Researcher: The binder, a nanobody, covers a surface made of loops on a Tox-PL-2 domain-containing protein from Cyanophyceae.

The target sequence, possibly one domain of the protein, is: MSNNSQFPDEQIYQQIAQIIQKYKLLECAECAAAIKNWLKANQINGIHLKIKLVGRGLFIVSKRWDNGQTSITQNGTHYGIEARGKVFDNLSTFGLTREEWIVDFDCPSGKFIIEEIEKF

The starting nanobody is: QWQLVESGGGLVQAGGSLRLSCTASGFTISRANTGWYRQTAGNEREWVAFIANDDDIDYADSVKGRFTISRDNAKNTVYLQMNSLKPEDTAVYYCAAVARRDGRLPVYWGQGTPVTVSS

Predicted complex (target, then binder):
């Protein structure tokens, strides 16, 4: 018997959205940690994702934030949490599929490295 | 109003030199991270050079040894000195800067300055 299915997906998404609302731009690591801790406390599996620039660059932007006019990072990295088919971060209360999440970002080279930091 | 303006592009023969300028207004360039980028028609933008607010500098492999980025804080300007130019360096060159403003990191782009290197 699996405990991973105690919540309907929409209930999980709504709870994550409420967590996200507590965080500001440039607090992506803190937001990801809060989402991950809640998921773990409720025995919901997920993946902690990192997107980072290839090499040394200036910025990452997201169309979800300020129409892509503001860097969402100070150090060329950003984090998200994937759960139940959606990736969540501090930039919007809704989740995106992993493909949608990656494509939402831009940087001067257009190239990123995606890492799965932790499967939990 | 925060702006970046590039200048110094033009037509030059292969083996020649140009110096591009990127002048900031409305903010202090020495507090920004600044880069030079270039783009040919129908292609992705290519990073060329980078200078951080702490003076850390880096270059794309394709330009190392030929191009030099520098900053003149008194003139609020970042330069790209381009030597030993090749036809492959033909592109529109853009500067971009990221500086903190009101707890955010807005991205500023110049308008671009065309460089043509003839064989």

Numbering runs sequentially along each chain, not by an antibody scheme. How do the two meet?

Modeller: Every structure and change in binding here comes from computation, not measurement. Binder Y37, F50, V98 and W109 gather around a hydrophobic patch of target L58, F59 and P108. Binder D56 and E44 form salt bridges with target R56 and K111 respectively, and the CDR3 backbone hydrogen-bonds to that of target Q69 and S71.

Researcher: Call the best design so far the template. What does F50V/R104G/L105Y do to the strength of the complex?

Modeller: It is predicted to weaken it greatly. In the template, CDR2's F50 lies against target R56 and L58, while in CDR3, R104 meets target W65 and L105 meets target L26, S71 and Q74. The variant cannot be placed reliably, and no single substitution can be blamed.

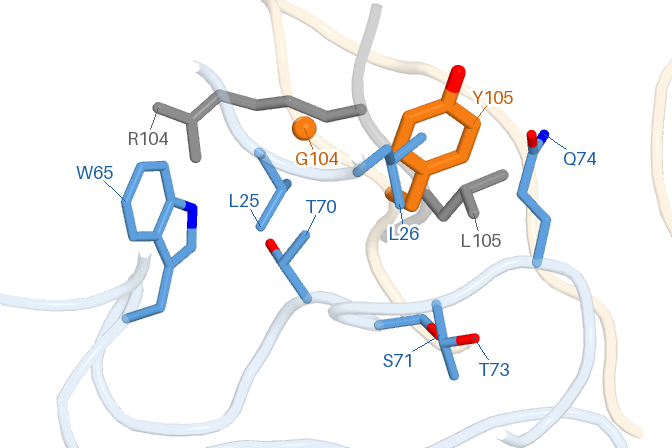
L105Y and R104G near target L26, W65, S71 and Q74, with old side chains gray, new ones orange and target residues blue. In every panel, a dashed line is a polar contact in that particular model; the text counts only contacts that most of the models share.

Researcher: Would D58N bind any differently from the template?

Modeller: Yes, more weakly, by prediction. Binder D58, in CDR2, only grazes target R56. Asparagine removes a negative charge near that arginine, but without a dependable pose the cause stays uncertain.

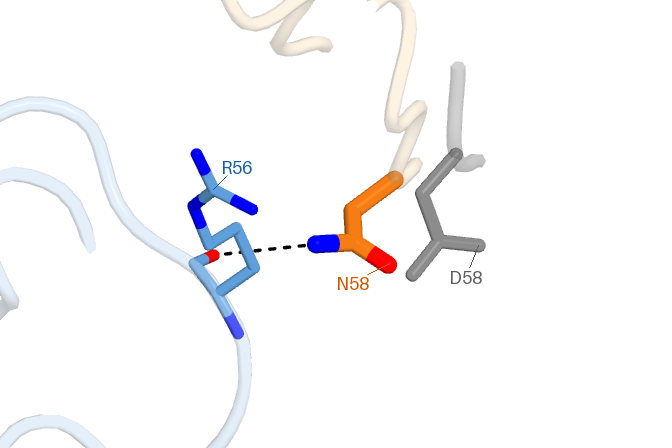
D58N beside target R56.

Researcher: Is N33F/A96G/G103D favourable or unfavourable for binding?

Modeller: Strongly unfavourable, as modelled. CDR1's N33 and CDR3's A96 brush target L58, and CDR3's G103 brushes target L26. Bulk, flexibility and charge change together, and no reliable pose emerges to explain the loss.

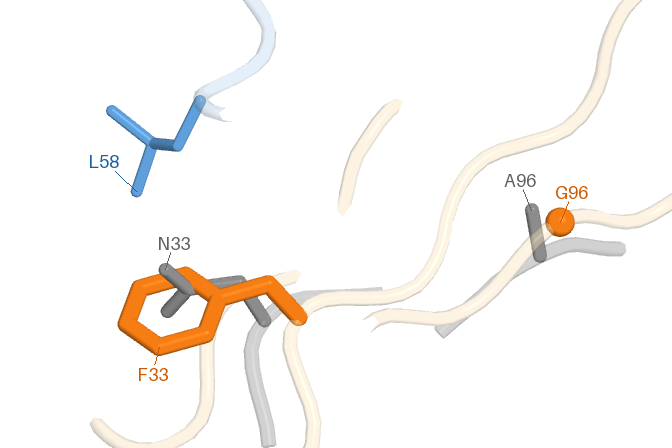
N33F and A96G around target L58.

Researcher: What does L105W do to the complex?

Modeller: It weakens predicted binding. Binder L105 nestles among target L26, S71 and Q74, bonding backbone to backbone with that serine. Tryptophan may be too large there, though its placement is uncertain.

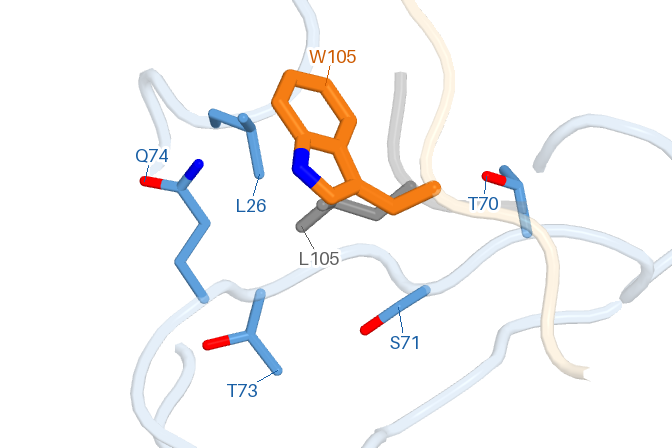
L105W among target L26, S71 and Q74.

Researcher: Would V107P change how the nanobody binds?

Modeller: Yes, it is predicted to bind more strongly, and becomes the template. This CDR3 position keeps target F59 but loses its contact with target S71 and its backbone hydrogen bond to target Q69. Elsewhere, binder Y37 gains a hydrogen bond to the target L58 backbone, and binder E44 and W47 settle against target K111 and G55 respectively. Proline may stiffen the loop in a suitable shape.

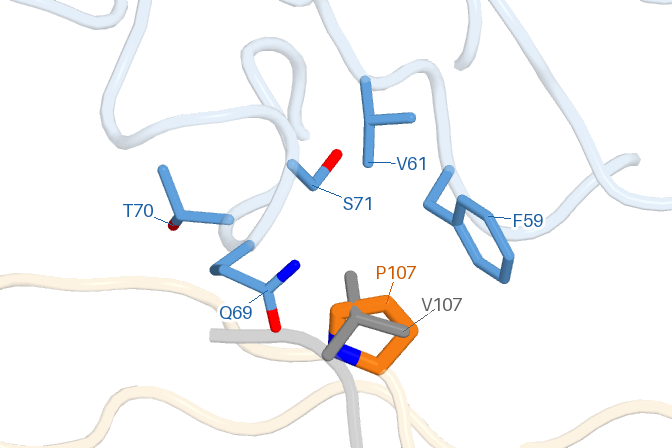
V107P beside target F59, Q69 and S71.

Researcher: On this template, is D58N favourable or unfavourable?

Modeller: Markedly unfavourable in the prediction. Binder D58 rests against target R56, and asparagine hydrogen-bonds to it instead. The lost charge might matter in this setting, but the contacts hardly explain so large a drop.

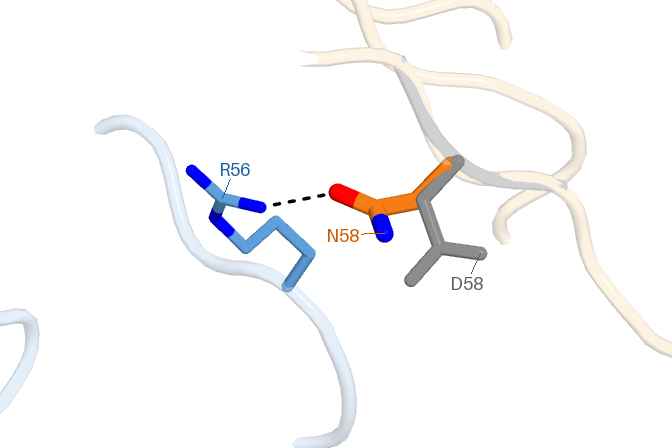
D58N at target R56, with the old binder laid onto the new pose.

Researcher: How does V98L affect the strength of the complex?

Modeller: It is expected to weaken it. In CDR3, V98 touches target L58 and F59, whereas leucine touches target F59 and S71. Binder E44 also loses its packing against target K111. The longer side chain may sit less well on the hydrophobic patch in this template.

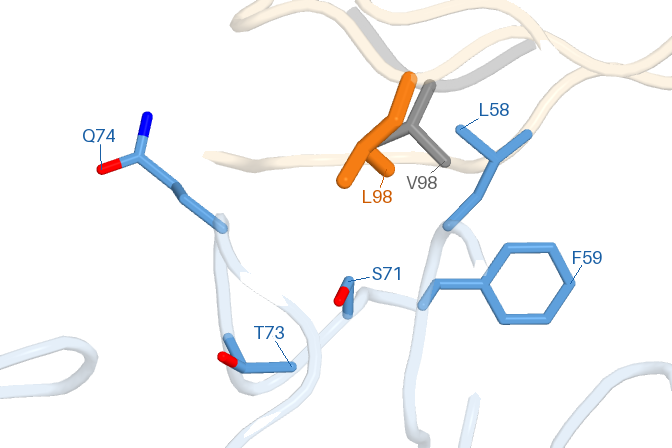
V98L near target L58, F59 and S71.

Researcher: Would L105Q bind any differently?

Modeller: Yes, more weakly, as computed. Glutamine keeps the backbone bond to target S71 and the contact with target Q74, but loses packing against target L26 and S71 and a hydrogen bond to target T70. Binder Y37 loses its bond to target L58. A polar amide seems a poor replacement for leucine.

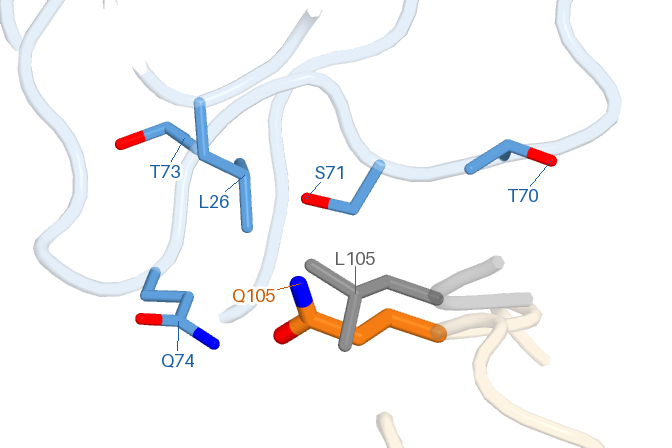
L105Q among target L26, T70, S71 and Q74.

Researcher: Is G35V favourable or unfavourable?

Modeller: Unfavourable, by prediction. Valine at this CDR1 position presses on target L58, which glycine scarcely reached. However, binder Y37 loses its hold on that leucine and, with binder R45, meets target S109, while binder E44 loses its salt bridge to target K111. The added bulk may displace the tyrosine.

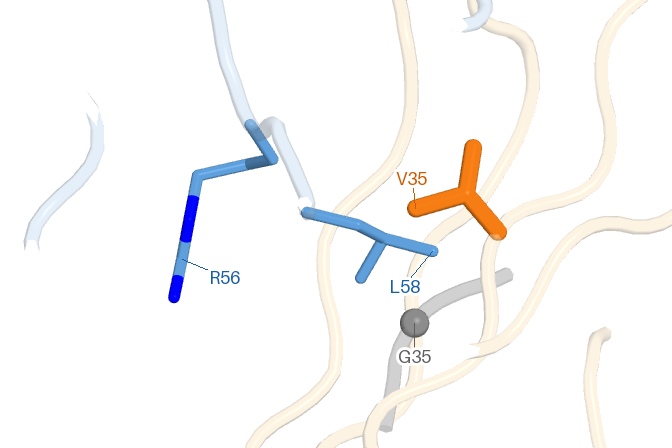
G35V near target R56 and L58.

Researcher: What does L105N do to binding strength?

Modeller: It lowers it in the model. Asparagine holds on to target S71 but loses target L26, T70 and Q74. Binder P107 gains target V61, while binder Y37 loses its bond to target L58. As with glutamine, leucine's hydrophobic shape is probably missed.

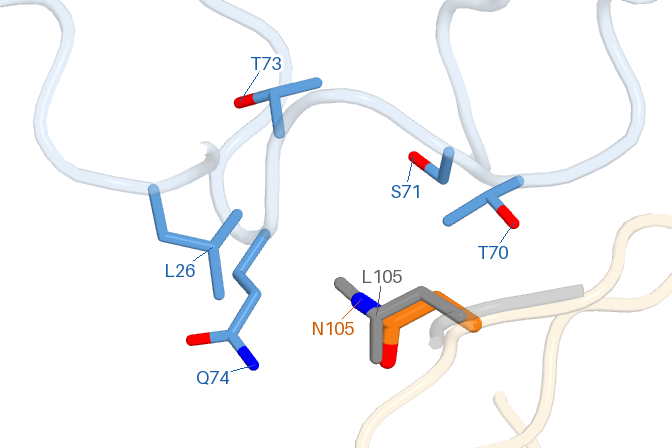
L105N among target L26, T70, S71 and Q74.

Researcher: Would F50Y/V98M/R100V bind differently from the template?

Modeller: No, predicted binding is essentially the same, so the template stays. Binder Y50 still meets target R56 and L58, and binder M98 target L58 and F59, suggesting that similar chemistry suffices. CDR3 position 100 loses only faint contacts with target L26 and Q74. Elsewhere, new packing may offset lost polar bonds.

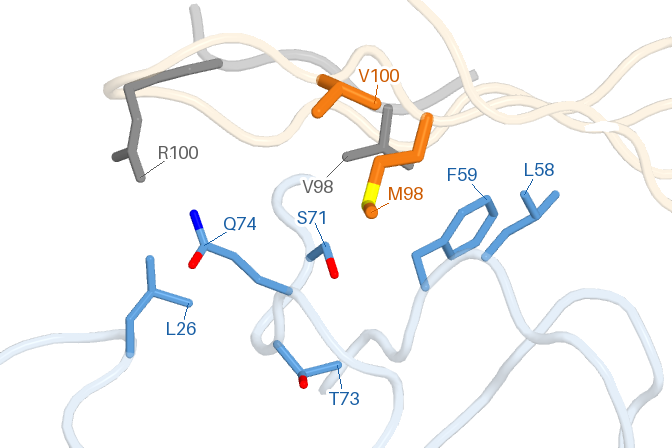
V98M and R100V near target L26, L58, F59 and Q74.

Researcher: Is N33F/D58W/L105Y favourable or unfavourable?

Modeller: Heavily unfavourable, as modelled. Large aromatics replace binder N33 near target L58, binder D58 against target R56, and binder L105 against target L26, S71 and Q74. Crowding is plausible, but there is no trustworthy pose to locate it.

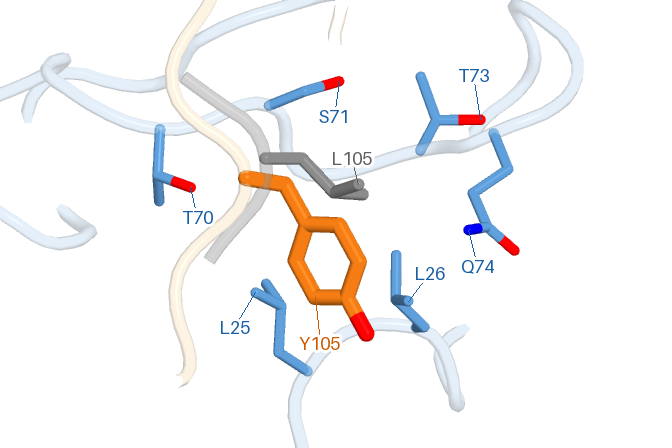
L105Y among target L26, S71 and Q74.

Researcher: What does P106I do to the complex?

Modeller: It is predicted to strengthen it, and is carried forward. This CDR3 proline skims target Q69 and T70, and isoleucine skims only the former. Binder Y37 and R45 gain contact with target S109, and binder A96 with target P108. Hydrogen bonds to the target R56 and L58 backbones go, as does binder L105's contact with target L26. The benefit looks indirect, perhaps through a reseated loop.

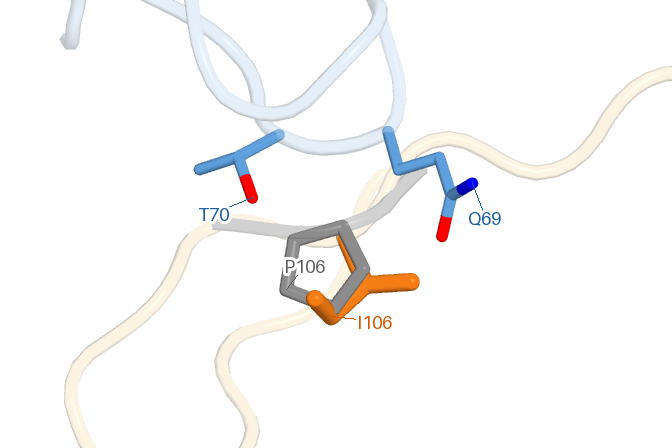
P106I beside target Q69 and T70.

Researcher: Would N33D/D58A/P107L bind any differently?

Modeller: Yes, far more weakly, by prediction. It puts a charge near target L58, removes the salt bridge that binder D58 now makes with target R56, and replaces the proline lying against target F59, V61, Q69 and T70. Any of these could matter, and the variant has no reliable pose.

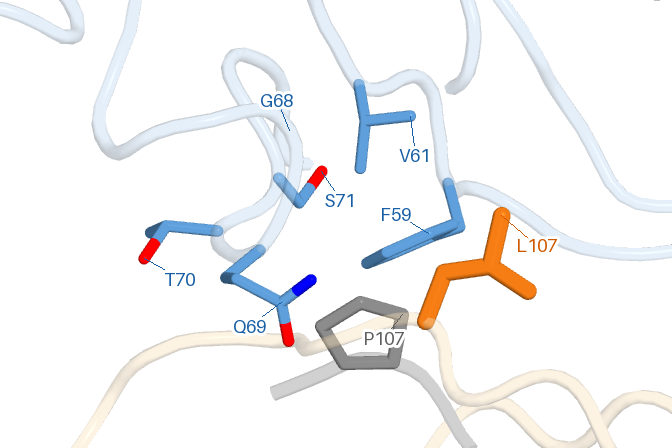
P107L near target F59, V61, Q69 and T70.

Researcher: Is N53S favourable or unfavourable?

Modeller: Neither; it looks neutral in the model and is not kept. Neither side chain at this CDR2 position makes lasting contact with the target.

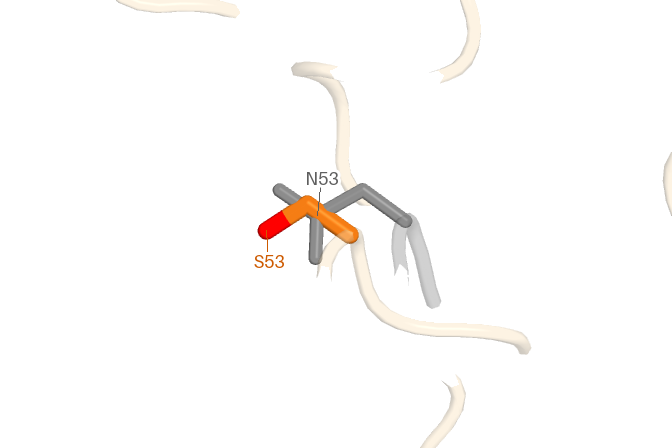
N53S, with no target residue close enough to draw.

Researcher: What does F50W do to the strength of the complex?

Modeller: Nothing notable is predicted, so phenylalanine stays. Tryptophan keeps target R56 but loses target L58. Among other shifts, binder R45 gains a salt bridge to target D106 while binder D56 loses its bridge to target R56, so the changes may cancel.

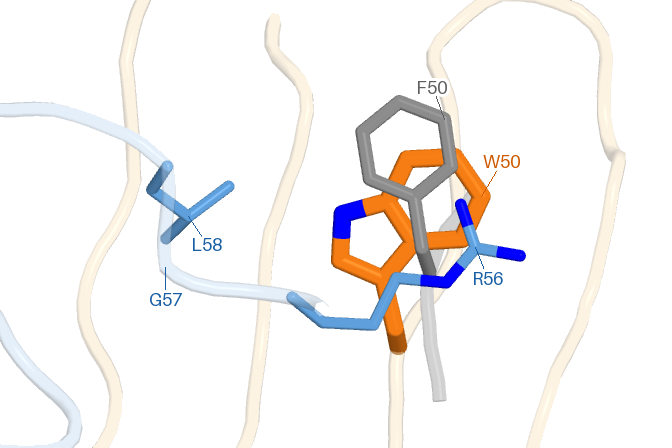
F50W beside target R56, G57 and L58.

Researcher: Would A52G/D58N/V98L bind differently from the template?

Modeller: Yes, more strongly, as computed, and all three are carried forward. Binder N58 trades the salt bridge with target R56 for a hydrogen bond, and binder L98 reaches both target L58 and F59. Binder L105 regains target L26, while binder Y37 leaves target L58. CDR2 position 52 makes no stable contact either way. D58N and V98L each hurt alone earlier, so A52G, the inherited P106I or their own pairing may change the fit, but no variant isolates the cause.

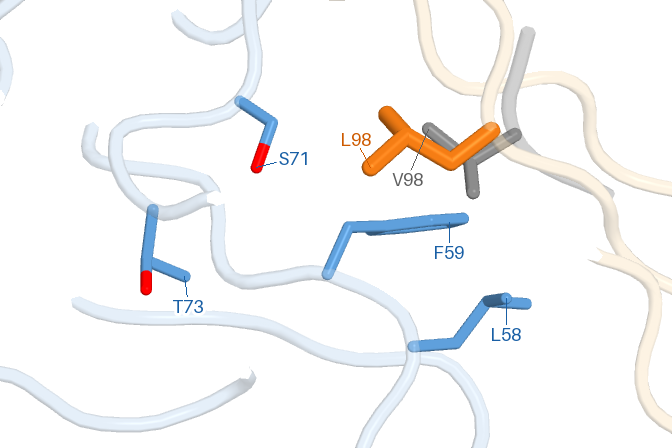
V98L near target L58, F59, S71 and T73.

Researcher: Is L105I favourable or unfavourable?

Modeller: Very unfavourable, by prediction. Isoleucine keeps target L26 and Q74 and the backbone bond to target S71, and even adds packing against that serine, so the contacts do not explain it. Branching next to the backbone may strain the loop.

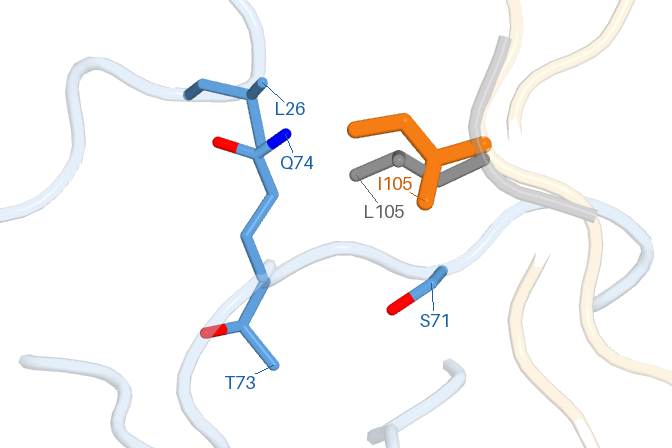
L105I among target L26, S71 and Q74.

Researcher: Which design is best overall?

Modeller: The one carrying A52G/D58N/V98L/P106I/V107P, which is predicted to bind far better than the start, with a confidently modelled interface.

Its sequence is: QWQLVESGGGLVQAGGSLRLSCTASGFTISRANTGWYRQTAGNEREWVAFIGNDDDINYADSVKGRFTISRDNAKNTVYLQMNSLKPEDTAVYYCAALARRDGRLIPYWGQGTPVTVSS

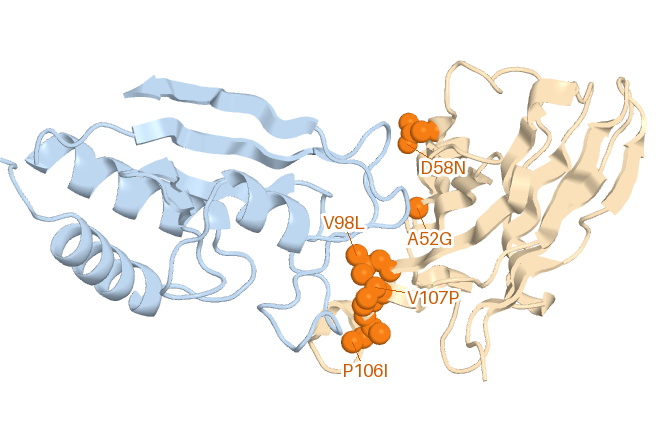
The whole final complex, with the target pale blue, the binder pale orange and side chains that differ from the start as orange spheres.

Researcher: What does this target want from a binder?

Modeller: The predictions favour hydrophobic cover for target L58, F59 and P108, supplied by binder Y37, A96 and W109, an aromatic at 50 and a medium-sized nonpolar side chain at 98. In CDR3 they favour isoleucine at 106, proline at 107 against target F59, and leucine at 105, whose backbone bonds to target S71.

Around that core, they favour polar partners: binder D56 and N58 for target R56, and binder R104 for target D66. Framework E44, R45 and W47 add contacts with target K111, S109 and G55 respectively. Binder N58 and L98 are favoured only in combination, in a design that also has G52 and I106.

They argue against valine at binder position 35 and against replacing binder L105, where larger, polar and differently branched side chains all fare worse.